Engineer: A threonine on one of the target's helices has nanobody side chains gathered around it. The target is a STAS domain-containing protein from Streptomyces, possibly just one domain of it.

Target sequence: MDASSEDRPRGDVGFRQDGEGPVGVQYAAGGAWVIAARGDLDLTSLPPLDAALTAASAEHSQVILDVSGVTFGDSAFLNLMLRVHQNADLRVARPQPQLRRLLEITGADQVLDVRDDLDAVPRP

Starting nanobody (VHH): EVQLVESGGGLVQAGGSLRLSCVASGIIVEDNILAWYRQPPGNERDWVATIMDDYTLYADSVKGRFTVSRDNAKNTLYLQMNSLEPEDTATYYCWDVMNGIWGQGTLVTVSS

Backbone model:
């Protein structure tokens, strides 16, 4: 159960990651590519997530970044999200209070598509 | 220890221009997220602009008229305000977003 994923939509290649890192599950949903992020995200921890988001934005017109597992984000994470949004329609889903506050006080929530749920419904 | 000191406010006619300065000490402006807010008389503080790394963000009400920039040698944040309107009348504050430090503000009055 823990190693096998009945919860995944279907046969995503490479889901069984070794070790711990900021990139969780990735999968297709409703025409978007979903990437889960987790942990404390700063300049030292971001490179794997940067690589995943960059690859996804090159292949998909909409990317959903599920940040429900993100306990802390700083300016490096914010800059990454803004850069990805320039290249693809980025939705930021389920921010915890610290990250939500960062998005609000910087005005980034007026630029990024921030949602409280993980629905893959197109933005109206 | 962190201090932000705004200056450059004053009285200006509608259509005019002003440049506000925010001199920082105790932080390096290049390494921080800095923002401009403004508080119109009798109202709450409103976000105006944010500068971070490679990005500048602007409220819709000021896009195309205001430009935020910085001079790293002087450790100073600027707000260039063009095509000023009476609705731009407010006290303008510099804000260090991550440390939660406000400056004391500088008053801008735009007369018709």
């Amino acid at each position: 159960m823990d190693a096998s994923s009945e919860d995944r939509p279907r046969g995503d290649v490479g889901f069984r990651q070794d070790g711990e890192g900021p990139v969780g599950v990735q999968y297709a949903a409703g025409g978007a590519w979903v990437i889960a992020a987790r942990g404390d995200l700063d300049l030292t921890s971001l490179p794997p997530l940067d690589a995943a988001l960059t690859a996804a934005s090159a292949e998909h017109s909409q990317v959903i970044l599920d940040v429900s597992g993100v306990t802390f984000g700083d300016s490096a994470f914010l800059n990454l999200m803004l850069r990805v949004h320039q290249n693809a329609d980025l939705r930021v889903a389920r921010p915890q209070p610290q990250l939500r506050r960062l998005l609000e006080i910087t005005g980034a929530d007026q630029v990024l598509d921030v949602r409280d749920d993980l629905d893959a419904v197109p933005r109206p | 220890e962190v201090q932000l000191v705004e200056s450059g406010g004053g009285l200006v006619q509608a259509g005019g221009s002003l440049r506000l300065s925010c001199v920082a000490s105790g932080i390096i402006v290049e390494d921080n997220i800095l923002a401009w807010y403004r508080q119109p008389p009798g109202n709450e503080r409103d976000w105006v602009a944010t500068i971070m790394d490679d990005y500048t963000l602007y409220a819709d009400s000021v896009k195309g008229r205001f430009t935020v920039s910085r001079d790293n040698a002087k450790n100073t944040l600027y707000l260039q305000m063009n095509s000023l309107e009476p609705e731009d009348t407010a006290t303008y504050y510099c804000w260090d977003v991550m440390n939660g430090i406000w400056g004391q503000g500088t008053l801008v009055t735009v007369s018709s």

How does the nanobody sit on that threonine?

Analyst: All structures and binding outcomes here come from computation rather than measurement. The threonine is the target's T106, touched by the binder's I33, W47 and T50, with numbering sequential along each chain. The binder's CDR2 also reaches a helix carrying target L78, N79, L82 and R83.

Engineer: Each mutation is in the binder, and each design is compared with the working design, the best so far. What does T50V do?

Analyst: It is predicted to destabilize the complex severely. Binder T50, in CDR2, rests against target T106 and hydrogen-bonds to its backbone. Valine has nearly the same shape but no hydroxyl, and no reliable binding arrangement emerges, which suggests that the hydrogen bond matters.

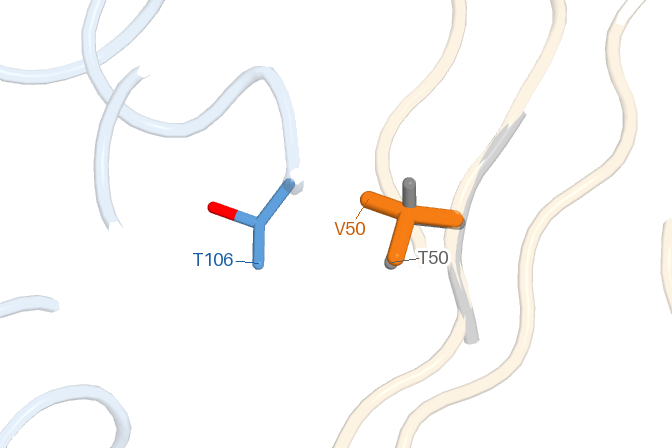
T50V is overlaid on the earlier pose, with the old side chain gray, the new one orange and target T106 blue. Dashes in these pictures mark polar contacts in a single prediction; the text follows the consensus of the predictions, so the two can differ.

Engineer: And I33F+T50Q?

Analyst: This design is predicted to bind far more weakly. Binder I33, in CDR1, normally touches target S75 and T106. Both replacements are larger and may crowd the area, but their placement is uncertain and neither can be blamed alone.

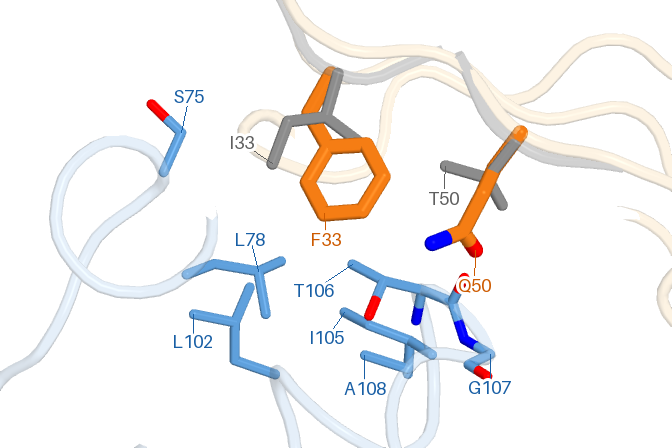
I33F+T50Q is overlaid on the earlier pose, near target S75, L78 and T106.

Engineer: What about Y55F?

Analyst: It is predicted to strengthen binding. This CDR2 ring gives up a hydrogen bond to the backbone of target R83, but still lies against N79, L82 and R83 and now reaches Q86. Fitting closely along the helix seems to be worth more than the hydroxyl. Y55F enters the working design.

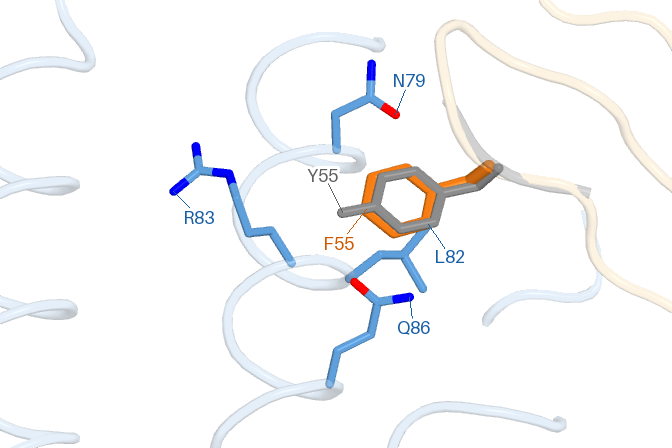
Y55F is shown with target N79, L82, R83 and Q86.

Engineer: How does M52V+L57W fare?

Analyst: The pair is expected to enhance affinity, and both CDR2 mutations are carried forward. Binder V52 keeps the methionine's contact with target L78 and adds S75. Binder W57 retains the leucine's contacts with target L82, A108 and V111, spreads to L78, T106 and G107, and hydrogen-bonds to the backbone of the last two. In CDR3, V97 also gains target T106, and M98 gains target F72. A broad indole plausibly suits this largely nonpolar patch, though the credit belongs to the pair.

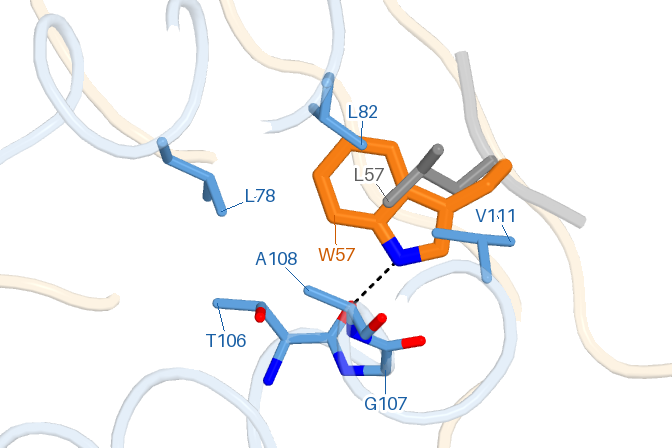
L57W is shown among target L78, L82, T106, G107, A108 and V111.

Engineer: What happens with I33Y+W57N?

Analyst: Affinity is expected to fall sharply, and the design has no convincing docked position. Asparagine probably cannot cover the tryptophan's patch, while tyrosine may be too bulky beside target S75. Either or both could be responsible.

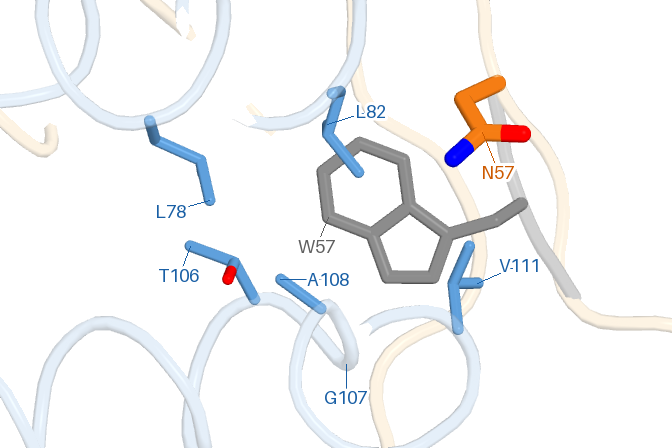
W57N is shown near target L78, L82, T106 and V111.

Engineer: Take T50N next.

Analyst: It is computed to be highly unfavorable. Asparagine still touches target T106, but the backbone hydrogen bond disappears. Polarity alone seems insufficient: the donor probably has to sit where threonine holds its hydroxyl.

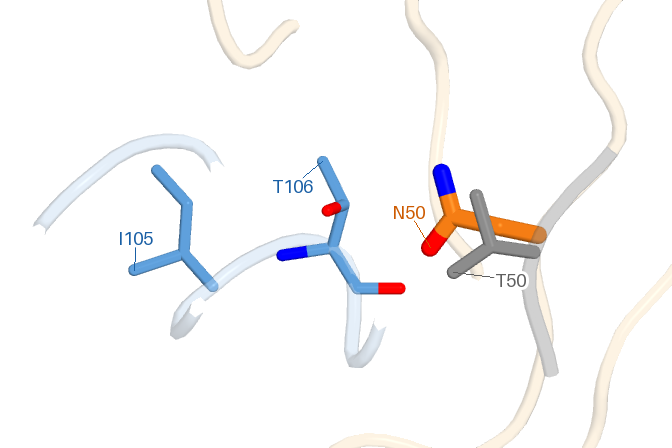
T50N is shown beside target I105 and T106.

Engineer: What does I33D do?

Analyst: It is predicted to weaken binding greatly. Aspartate only grazes target S75, where isoleucine sits snugly, and binder M98 loses target F72. Placing a charge near the target's D74 and its leucines may add to the cost.

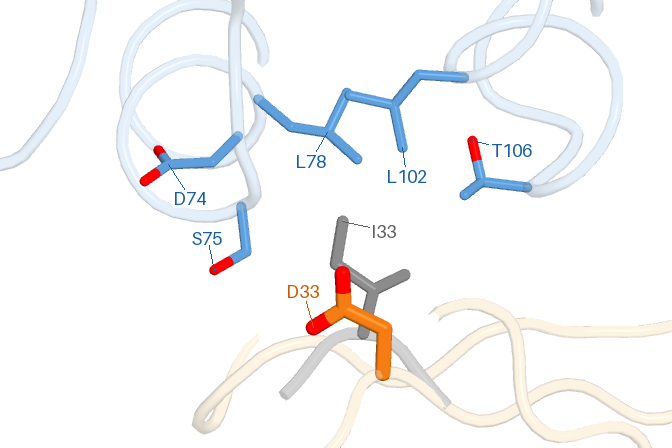
I33D is shown with target D74, S75, L78, L102 and T106.

Engineer: And I33A, at the same position?

Analyst: That is expected to reduce affinity, though less drastically. Alanine also hardly reaches target S75. Since it brings no charge, the result suggests that losing the isoleucine's nonpolar bulk is costly in itself.

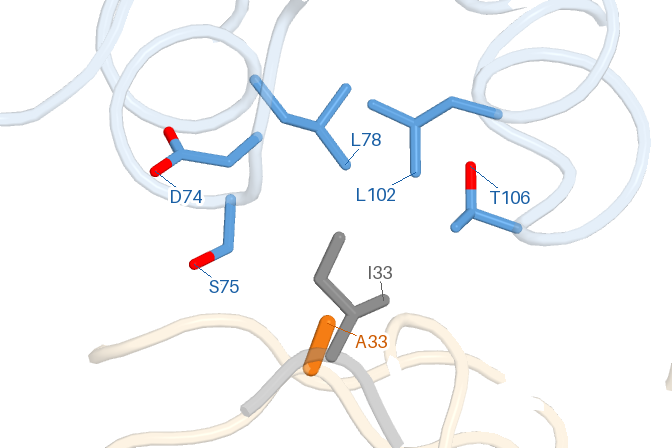
I33A is shown with target D74, S75, L78, L102 and T106.

Engineer: How about F55W+W57Y?

Analyst: Together they are predicted to destabilize the complex greatly. The binder's ring against target N79, L82, R83 and Q86 grows, while the one spanning L78 to V111 shrinks. With no trustworthy pose, the two effects cannot be separated, but simply keeping both positions aromatic appears not to be enough.

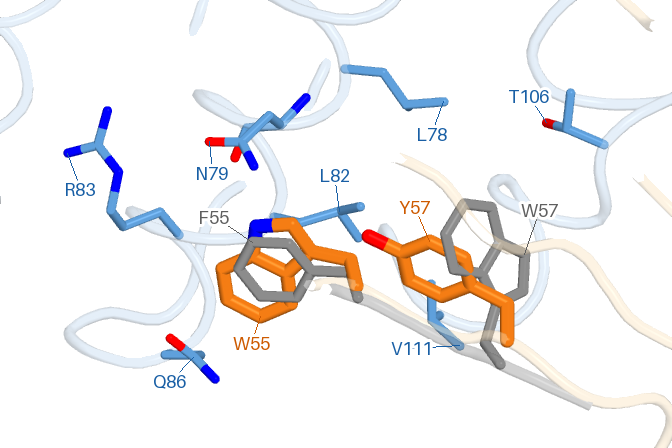
F55W+W57Y is overlaid on the earlier pose, near target L78, L82, R83, Q86 and V111.

Engineer: What comes of V52H?

Analyst: The design is predicted to bind much more weakly. Histidine hydrogen-bonds to the backbone of target S75 and touches N79, but abandons L78. Binder I33 gains target T106, while binder W57 loses its bond to G107 and M98 loses F72. The new polar contact apparently cannot repay the lost nonpolar packing and the disturbance around it.

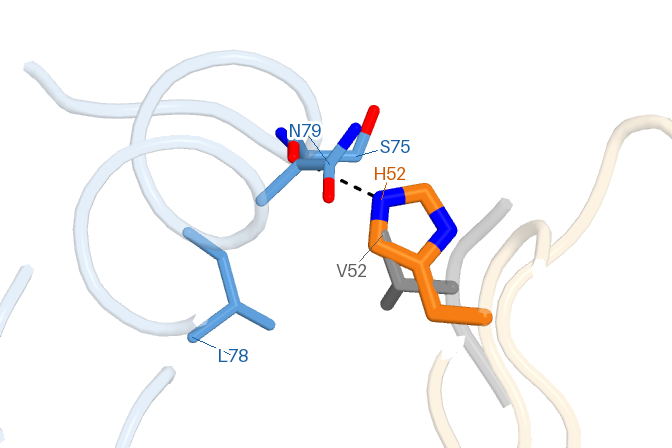
V52H is shown with target S75, L78 and N79.

Engineer: And I28T?

Analyst: It is predicted to leave binding essentially unchanged. Neither isoleucine nor threonine at this CDR1 position makes a lasting contact with the target, which probably explains the indifference. The working design keeps I28.

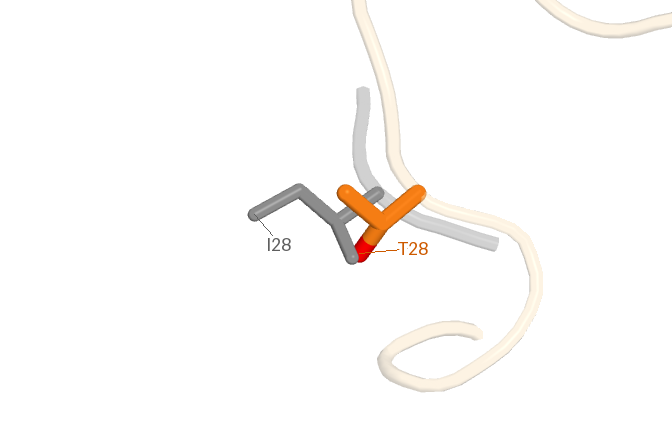
I28T is shown with no target residue close enough to draw.

Engineer: What about D31T+I33S?

Analyst: This pair is computed to be strongly unfavorable. In CDR1, D31 only brushes target S75, and threonine has no persistent contact at all. Serine at 33 scarcely reaches S75. Binder F55 also loses target N79 and binder M98 loses F72, so the loosening seems to spread beyond the mutated loop.

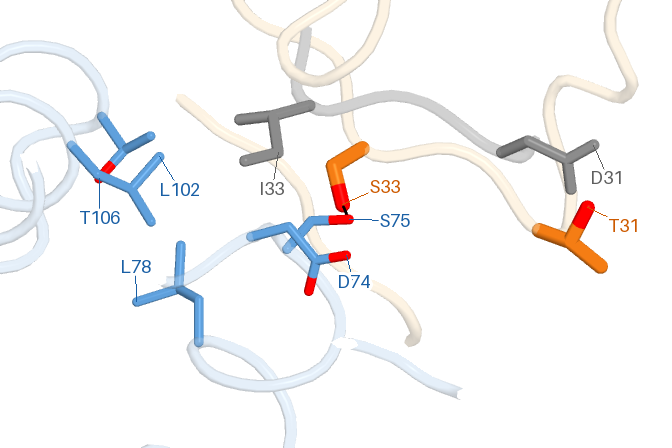
D31T+I33S is shown near target D74, S75, L78 and T106.

Engineer: Suppose the tyrosine returns, with F55Y?

Analyst: A large reduction in affinity is expected. The tyrosine touches target N79, R83 and Q86 but not L82, and its original bond to the R83 backbone does not return. Binder M98 loses target F72 too. Phenylalanine is thus preferred in both backgrounds, perhaps because the hydroxyl constrains how the ring settles.

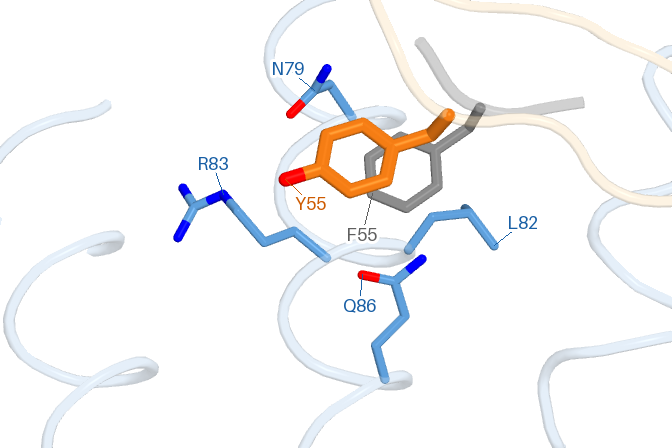
F55Y is shown with target N79, L82, R83 and Q86.

Engineer: How does D31E+T50N compare?

Analyst: It is predicted to weaken binding substantially. Binder E31 forms a hydrogen bond to target S75 through its own backbone, but N50 again touches target T106 without bonding to it. T50N alone is enough for a large predicted loss, and D31E does not rescue it.

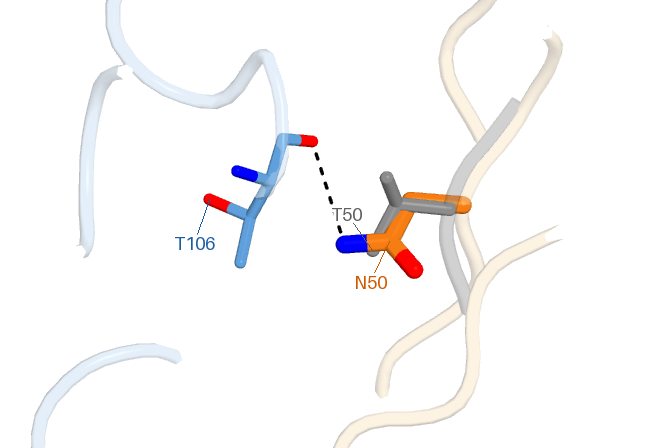
T50N is shown beside target T106.

Engineer: And I33S by itself?

Analyst: The complex is predicted to be strongly destabilized. Serine makes only glancing contact with target S75, the nanobody shifts on the target, and binder M98 leaves F72. This mutation therefore needs no help from D31T to do harm, and isoleucine may serve as a brace for the pose.

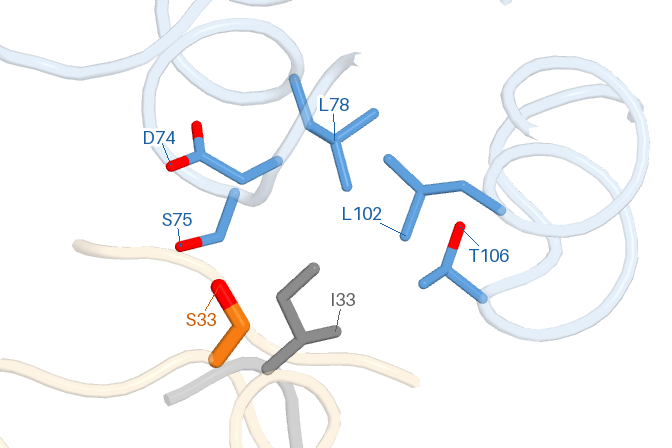
I33S is shown with target D74, S75, L78, L102 and T106.

Engineer: What does G100D do?

Analyst: It is predicted to stabilize the complex, and it joins the working design. Neither residue at this CDR3 position stays in touch with the target, but nearby binder M98 gains target L102. Replacing a flexible glycine might steady the loop, although the contacts do not establish the cause.

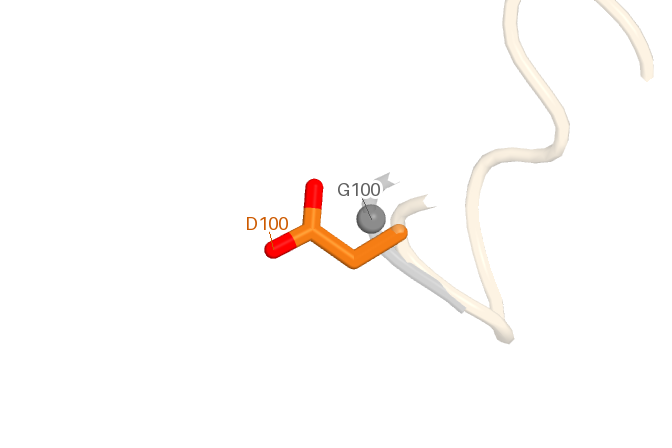
G100D is shown with no target residue close enough to draw.

Engineer: What about T50P?

Analyst: Much weaker binding is predicted. Proline touches target T106 but cannot donate a hydrogen bond. Binder W47 also loses a bond to the T106 backbone, and binder W57 loses target L78. The rigid ring may distort its surroundings as well as removing the hydroxyl.

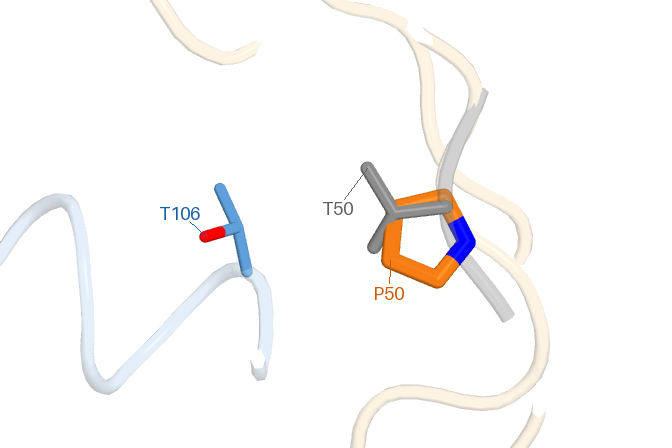
T50P is shown beside target T106.

Engineer: And I33R+W95Y?

Analyst: The combination is expected to reduce affinity steeply. In the working design, binder I33 lies against target S75 and L78, and W95 of CDR3 against target I105. The mutations put a long, charged side chain at the first spot and a smaller ring at the second. No dependable pose results, so their shares of the loss are unknown.

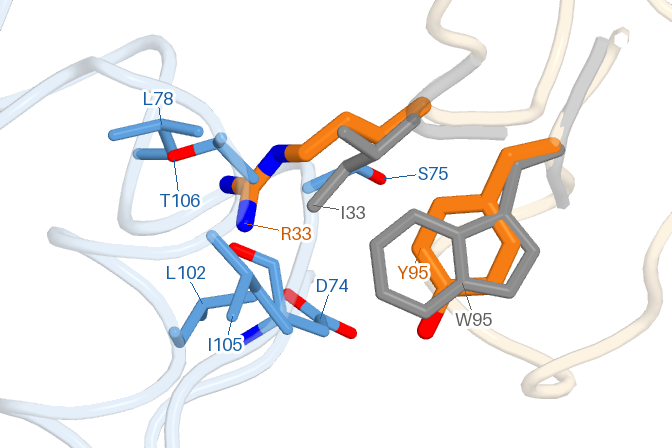
I33R+W95Y is overlaid on the earlier pose, near target S75, L78, I105 and T106.

Engineer: Which design comes out best overall?

Analyst: The one carrying M52V+Y55F+L57W+G100D. It is predicted to bind far more tightly than the starting nanobody, with a confidently modelled interface.

Final sequence: EVQLVESGGGLVQAGGSLRLSCVASGIIVEDNILAWYRQPPGNERDWVATIVDDFTWYADSVKGRFTVSRDNAKNTLYLQMNSLEPEDTATYYCWDVMNDIWGQGTLVTVSS

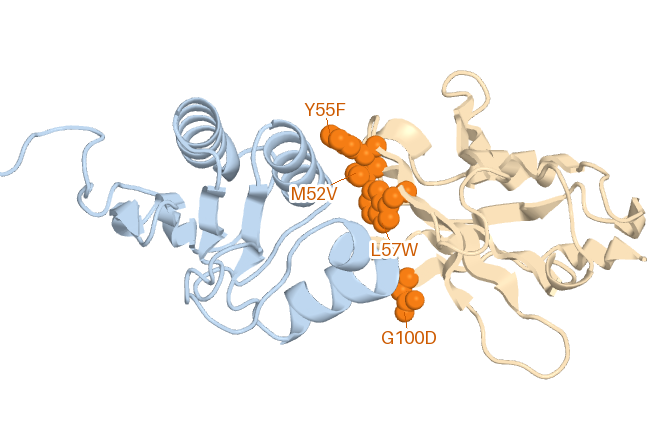
The final complex is shown with the target pale blue, the binder pale orange and the side chains that differ from the start as orange spheres.

Engineer: So what does this target want from a binder?

Analyst: The predictions favor hydrogen bonds to the target's backbone from I105 to G107, surrounded by close nonpolar packing. Binder Y37, W47, T50 and W57 supply those bonds. Position 50 favors threonine, as every replacement tried is predicted to weaken binding greatly.

Against target S75 and L78, they favor branched nonpolar side chains, isoleucine at binder 33 and valine at 52. They favor phenylalanine at 55, along the helix from target N79 to Q86, and tryptophan at 57, across L78, L82 and V111, though V52 and W57 arrive together and share the credit. Binder D53 hydrogen-bonds to target N79. In CDR3, W95 and V97 cover target I105, M98 reaches F72, D74 and L102, and aspartate at 100 seems to help indirectly.

The predictions argue against small or acidic residues at binder 33, histidine at 52 and tyrosine at 55. Larger residues at 33 and smaller ones at 57 also fare poorly, but are seen only alongside other mutations. A new hydrogen bond is not favored here when it comes at the expense of the packing around it.